Q: The target is the ribonuclease VapC from Pseudomonadota: MTTFFDTNVLVYAVDAGDPVRKEIAIDRFARAIKDDTVALSTQVLQEFYNITTRKLKPPLSTREATSQISQLCAFDVVGATAESVVAAAELAQKHRLQWWDALILEAALRANADVLVSHDGQHGQRFGRLVVENPFHSS

The starting binder is a nanobody, numbered sequentially rather than by an antibody scheme: QLQLVESGGGLVQAGGSMRLSCAASGSISIWNMGWHRQAPGKQRELVAAILVFVALYDDSVKGRFTISRDNTKNTVYLQMNSLKVEDTAVYYCARLLKWRGDADYWGQGTQVTVSS

Predicted starting complex, target first:
Amino acid sequence: MTTFFDTNVLVYAVDAGDPVRKEIAIDRFARAIKDDTVALSTQVLQEFYNITTRKLKPPLSTREATSQISQLCAFDVVGATAESVVAAAELAQKHRLQWWDALILEAALRANADVLVSHDGQHGQRFGRLVVENPFHSS
Amino acid sequence: QLQLVESGGGLVQAGGSMRLSCAASGSISIWNMGWHRQAPGKQRELVAAILVFVALYDDSVKGRFTISRDNTKNTVYLQMNSLKVEDTAVYYCARLLKWRGDADYWGQGTQVTVSS
Repeated sequence: MTTFFDTNVLVYAVDAGDPVRKEIAIDRFARAIKDDTVALSTQVLQEFYNITTRKLKPPLSTREATSQISQLCAFDVVGATAESVVAAAELAQKHRLQWWDALILEAALRANADVLVSHDGQHGQRFGRLVVENPFHSS
Repeated sequence: QLQLVESGGGLVQAGGSMRLSCAASGSISIWNMGWHRQAPGKQRELVAAILVFVALYDDSVKGRFTISRDNTKNTVYLQMNSLKVEDTAVYYCARLLKWRGDADYWGQGTQVTVSS
């Protein structure tokens, strides 16, 4: 089982300003590491660095953010190609997705993910065999 | 070349505590790190890992052991509480390449012996 993590979940995992969501994100990531294959994209790493150093309060230092994206490279990280950009555009058109969401979905599909873990999007939504999971949803 | 040196092992009574240290010869800030152990006649097994912002534990030590790191000192720690005779092993610090793969650098190990 392959689980792909969207940027926002990883950002919550280091967000000292939201301890409830931080704990949820850390637990979901830990379970995937133990039980699954974890996948990410280079876009996730890029966004993580930018958000945690520029927008998060308190921010990570650039040294801390560099250490964390380097450590995240131990998992399966898919990169962008010209072909993946075109494929994302087709997904955006087919599913009427915002552009950045289509790029994340394309990367998750190309990583052969069964689950896309994200705070955004509709919990339980399916794209073929891929299911979107929001670990922060209320039951 | 990265070298890892474990310390802090020894003899302890069951129910006791011990803290292991792993000093690295260079920076470990960009690496995922773990502790493994090998009991006599058994395969080396992962005990605890610190991966990015997550600590993971084998079920047999969860709640009793705590892994931590200090990147400014290039050191990884394993705090072991409520020790059992079954925890007797050589403990190894390791650099983890991929979560699913083997470590590529190992320390020489430190013996932990828990007496009843």

A: Nothing here is measured in a lab: the structures and the effect of each mutation are computed predictions.

Q: What does the first step, I30N in the binder's CDR1, do?

A: It is predicted to be beneficial and becomes the baseline. Ile30 rests against the target's Ser70. Asn30 keeps that contact and adds a hydrogen bond to the target's Ser67, so an amide probably suits this polar stretch of helix better than a hydrocarbon. The gain comes despite binder Lys62 approaching the target's Lys34, another positive charge.

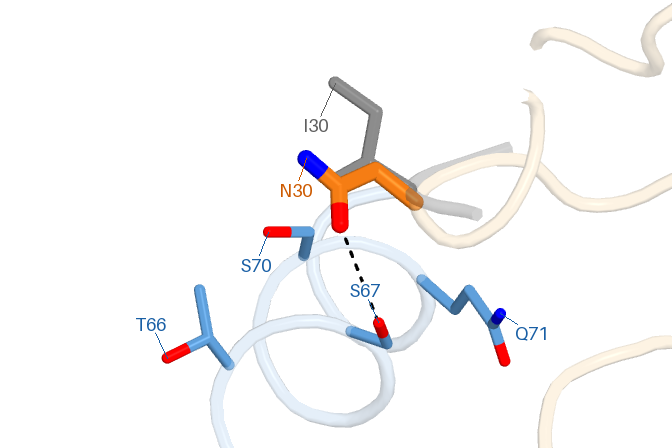
I30N near target Ser67, Ser70 and Gln71, with the old side chain gray, the new one orange and target residues blue. Here and below, any dashes link polar atoms that lie close in one sampled model; the description keeps to bonds found in a majority of the models.

Q: And N32M, in the same loop?

A: That is computed to be unfavorable, so Asn32 stays. Asparagine lies against the target's Gln71 and hydrogen bonds to its backbone. Methionine's side chain cannot donate such a bond and finds no lasting contact.

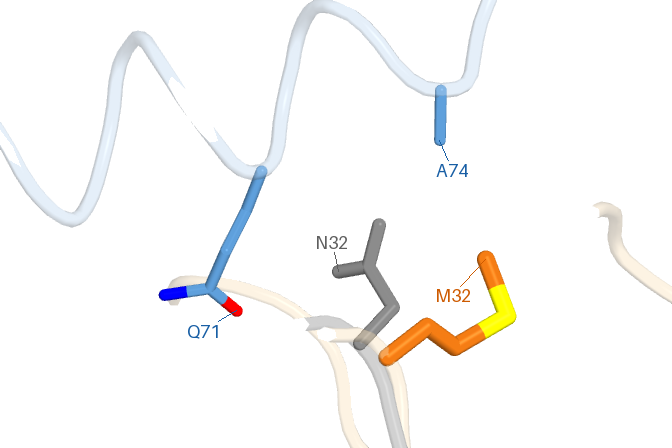
N32M beside target Gln71 and Ala74.

Q: What about N32T?

A: The prediction is strongly deleterious. Thr32 only grazes the target's Gln71 and Ala74, and the hydrogen bond disappears. Threonine is polar, but its short, branched side chain may be unable to reach where the amide does.

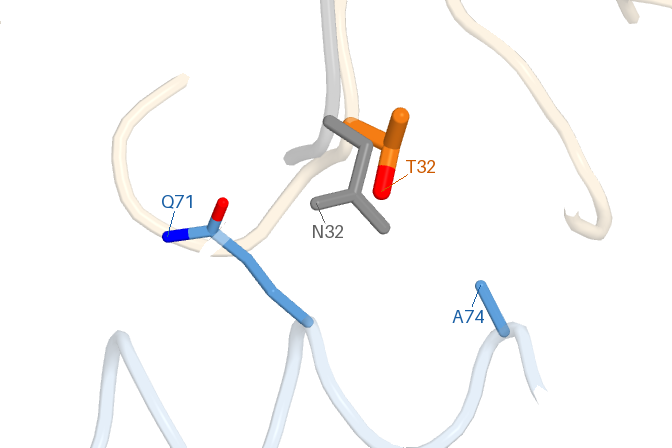
N32T with target Gln71 and Ala74.

Q: How does L51F in CDR2 fare?

A: It is computed to be favorable and joins I30N in the baseline. Leu51 touches the target's Ile33, while Phe51 spans both Ile33 and Phe75, so the larger ring plausibly covers this hydrophobic patch more fully. Binder Lys98 also settles against the target's Asp36.

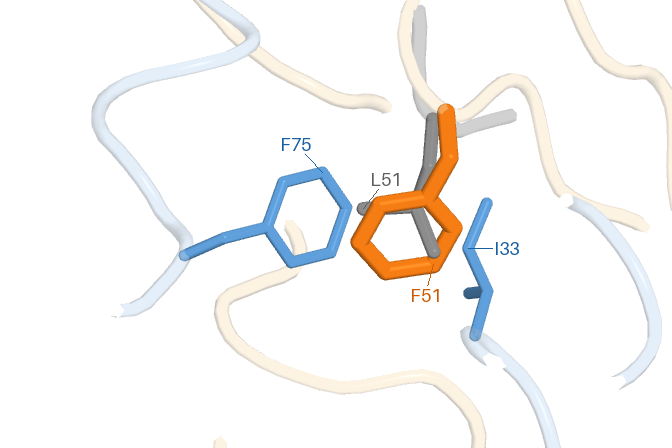
L51F next to target Ile33 and Phe75.

Q: What happens with W99Y in CDR3?

A: This step is predicted to be neutral, and the baseline keeps Trp99. Either ring lies against the target's Ile33 and Lys34, suggesting that the smaller aromatic is enough here, although binder Lys98 loses its snug fit against target Asp36.

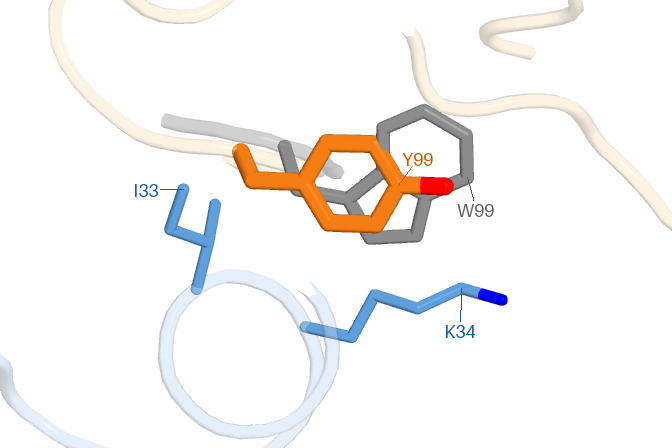
W99Y alongside target Ile33 and Lys34.

Q: Back in CDR1, what does N32G do?

A: Glycine is computed to be unfavorable and is not kept. With no side chain, it loses the hydrogen bond and hardly meets the target's Gln71. In CDR2, Phe51 and Val54 also lose touch with the target's Ile33 and Phe29, respectively.

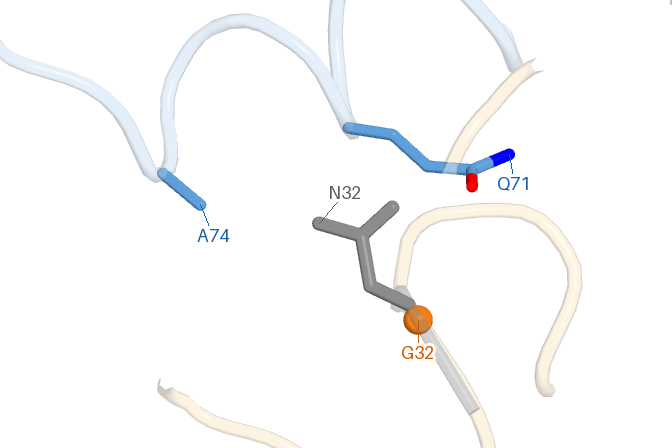
N32G near target Gln71 and Ala74.

Q: What about reversing a CDR3 charge with K98D?

A: The reversal is predicted to be deleterious, so Lys98 remains. Lysine sits against the target's Asp36 and forms a salt bridge with it, whereas Asp98 holds no consistent contact. Losing that attraction is the likely cost, perhaps with repulsion between the two carboxylates.

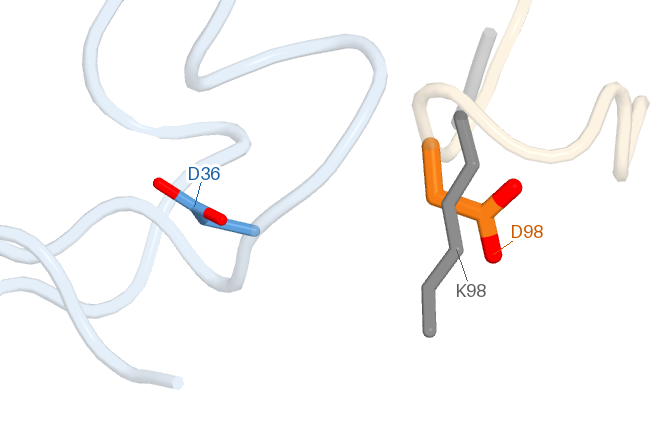
K98D with target Asp36.

Q: And L56F in CDR2?

A: It is computed to be unfavorable, leaving the baseline unchanged. Leu56 contacts the target's Ala30, Ile33 and Lys34, but Phe56 misses Ala30, and binder Lys98 sits less closely on target Asp36. A flat, rigid ring may follow this helix surface less well than leucine.

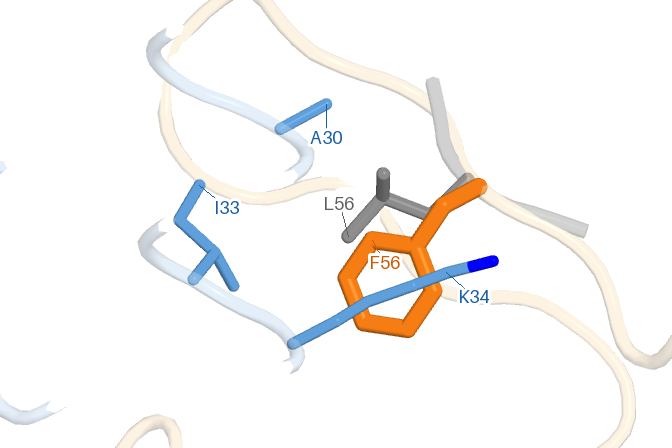
L56F beside target Ala30, Ile33 and Lys34.

Q: What does V52S do in that loop?

A: Serine is predicted to be strongly deleterious. Val52 nestles among the target's Gln68, Gln71 and Leu72. Ser52 still touches Leu72, and hydrogen bonds to Gln68 and, through its backbone, to Gln71. Those bonds apparently cannot replace valine's nonpolar bulk, perhaps because polar groups must give up water to form them.

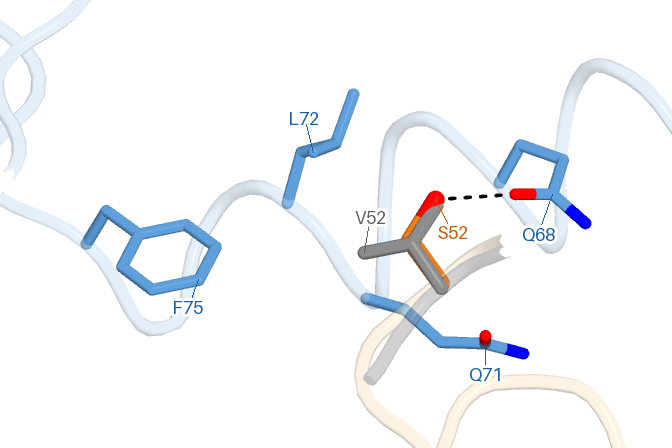
V52S among target Gln68, Gln71, Leu72 and Phe75.

Q: And F53I, next door?

A: The computed effect is unfavorable, and Phe53 stays. Its ring reaches the target's Ala13, Val14, Phe29 and Phe48. Ile53 keeps the first two and picks up target Ile26 but loses both aromatic partners, which suggests that hydrophobicity alone is insufficient here.

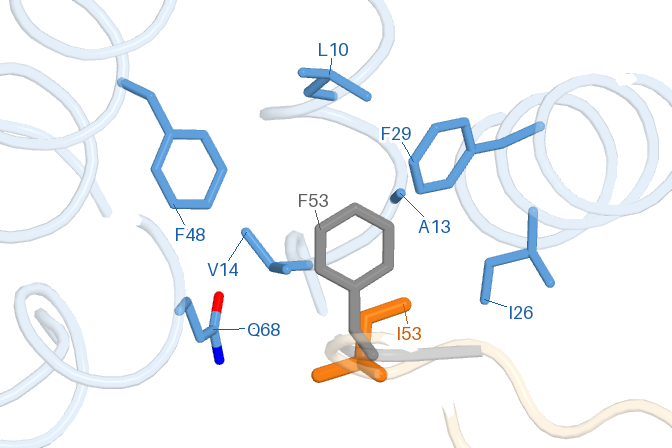
F53I with target Ala13, Val14, Ile26, Phe29 and Phe48.

Q: How does V52H compare with the baseline?

A: It is computed to be highly unfavorable. His52 lies against the target's Gln68, hydrogen bonds to it and makes a backbone bond to Gln71, but gives up valine's close fit with Gln71 and Leu72. A new salt bridge from binder Asp59 to target Lys34 does not compensate. Taken with serine, this points to a site preferring a compact, nonpolar side chain.

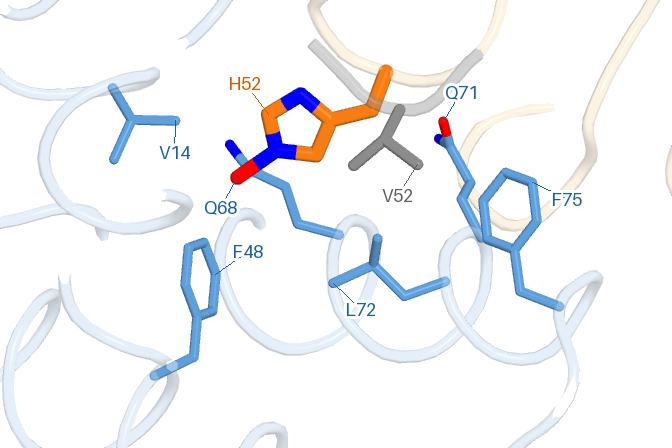
V52H near target Gln68, Gln71 and Leu72.

Q: What about L96A in CDR3?

A: This mutation is predicted to be beneficial and enters the baseline alongside I30N and L51F. Neither leucine nor alanine makes lasting contact with the target, and the only contact change is that binder Val54 leaves target Phe29. The contacts do not explain the gain.

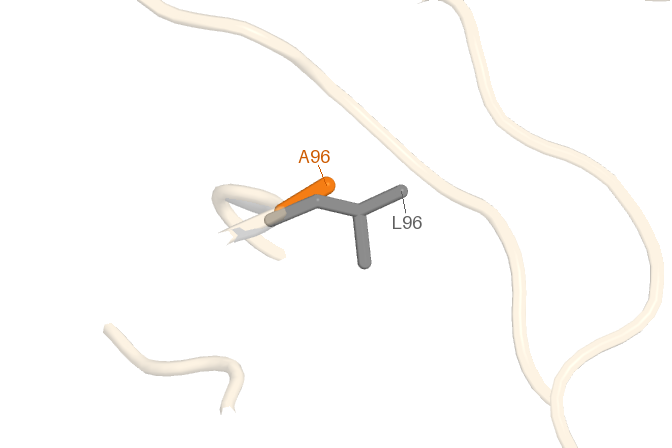
L96A, with no target residue close enough to be drawn.

Q: What follows from F53D in CDR2?

A: Aspartate is predicted to be deleterious and is not carried forward. It trades the ring's contacts with the target's Ala13, Val14 and Phe29 for a hydrogen bond to target Gln68. A short, charged side chain probably leaves that hydrophobic pocket poorly filled.

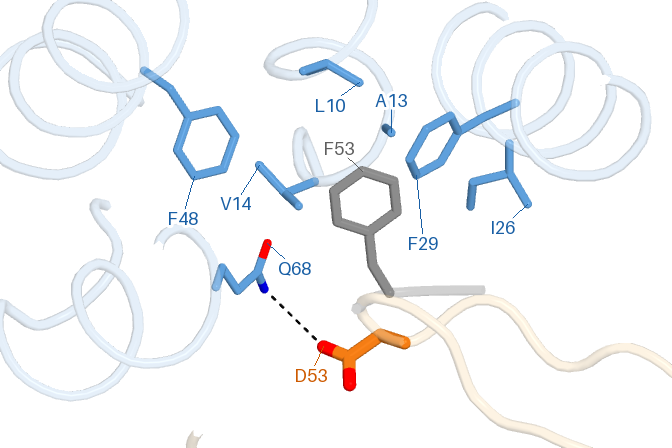
F53D with target Ala13, Val14, Phe29 and Gln68.

Q: And N32Y in CDR1?

A: That is computed to be strongly unfavorable. Tyr32 abandons the target's Gln71 for Ile33, while binder Phe51 and Leu56 both lose their hold on that isoleucine. The bulky ring may displace them, on top of losing the hydrogen bond that every replacement for Asn32 has lacked.

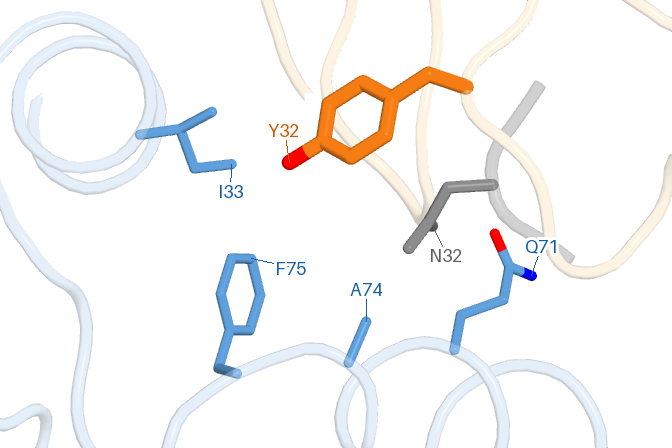
N32Y among target Ile33, Gln71, Ala74 and Phe75.

Q: What does W99Y do on the current baseline?

A: Again the prediction is neutral, and Trp99 is retained. This time tyrosine leaves the target's Ile33 and Lys34 to touch and hydrogen bond with its Thr37, while binder Val54 regains target Phe29. The two arrangements appear to be roughly equivalent.

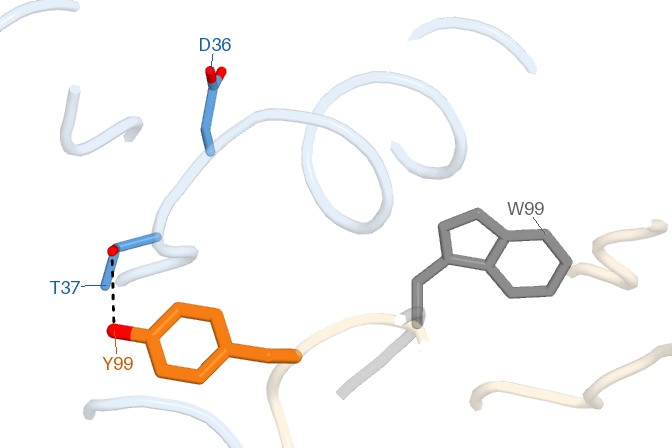
W99Y near target Asp36 and Thr37, with the old binder laid onto the new pose.

Q: How does V54Y in CDR2 turn out?

A: It is predicted to be highly deleterious, so Val54 stays. Valine sits against the target's Ala30 and Ile33; tyrosine keeps Ala30 but exchanges Ile33 for Ile26. Binder Lys98 also loses its contact and salt bridge with target Asp36, so the large ring may shift the binder enough to disturb another loop.

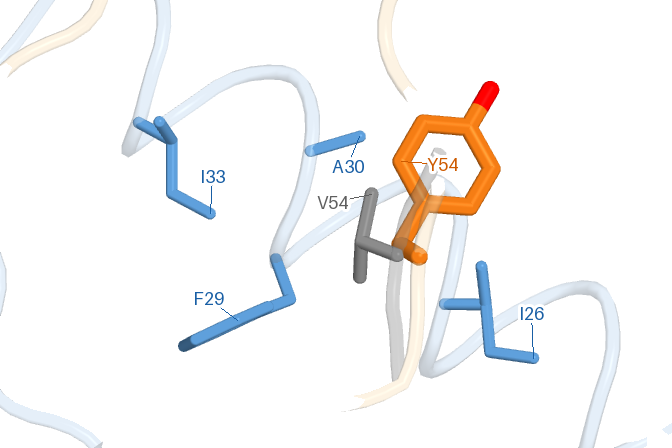
V54Y beside target Ile26, Phe29, Ala30 and Ile33.

Q: Which variant ranks best overall?

A: The one carrying I30N, L51F and L96A. It is computed to be far more favorable than the start, and its interface is predicted with confidence.

Its sequence is: QLQLVESGGGLVQAGGSMRLSCAASGSISNWNMGWHRQAPGKQRELVAAIFVFVALYDDSVKGRFTISRDNTKNTVYLQMNSLKVEDTAVYYCARALKWRGDADYWGQGTQVTVSS

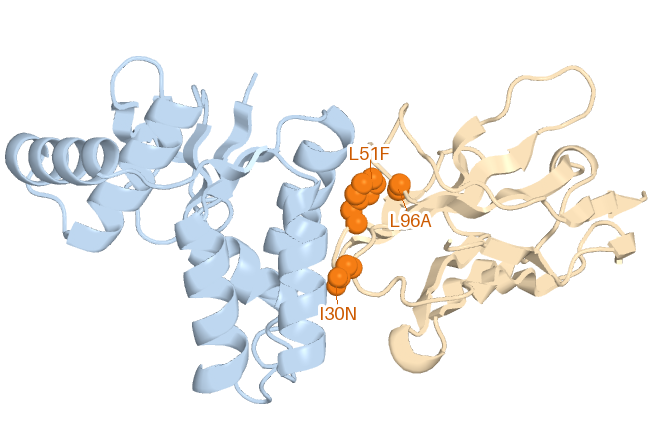
The whole final complex, with the target pale blue, the binder pale orange and the side chains that differ from the start as orange spheres.

Q: What does this target want from a binder?

A: The predictions favor a hydrophobic CDR2 with closely matched sizes. Binder Phe51 covers the target's Ile33 and Phe75, and binder Phe53 meets its Ala13, Val14 and Phe29. Aliphatic side chains suit the neighboring positions: Val52 against the target's Gln68, Gln71 and Leu72, and Val54 and Leu56 along its Ala30 and Ile33.

Around that core, they favor specific polar partners: binder Asn32 for the backbone of target Gln71, binder Asn30 for the nearby target serines (Ser70 in the final model), and a positive Lys98 for target Asp36. Binder position 99 accepts tryptophan or tyrosine, and alanine is preferred to leucine at 96 for reasons that remain unclear.

They disfavor replacing the binder's Asn32, putting polar residues at 52, removing the ring at 53, adding rings at 54 or 56, and placing a negative charge at 98. In the CDR2 core, hydrogen bonds gained at the expense of nonpolar fit are predicted to be a poor trade.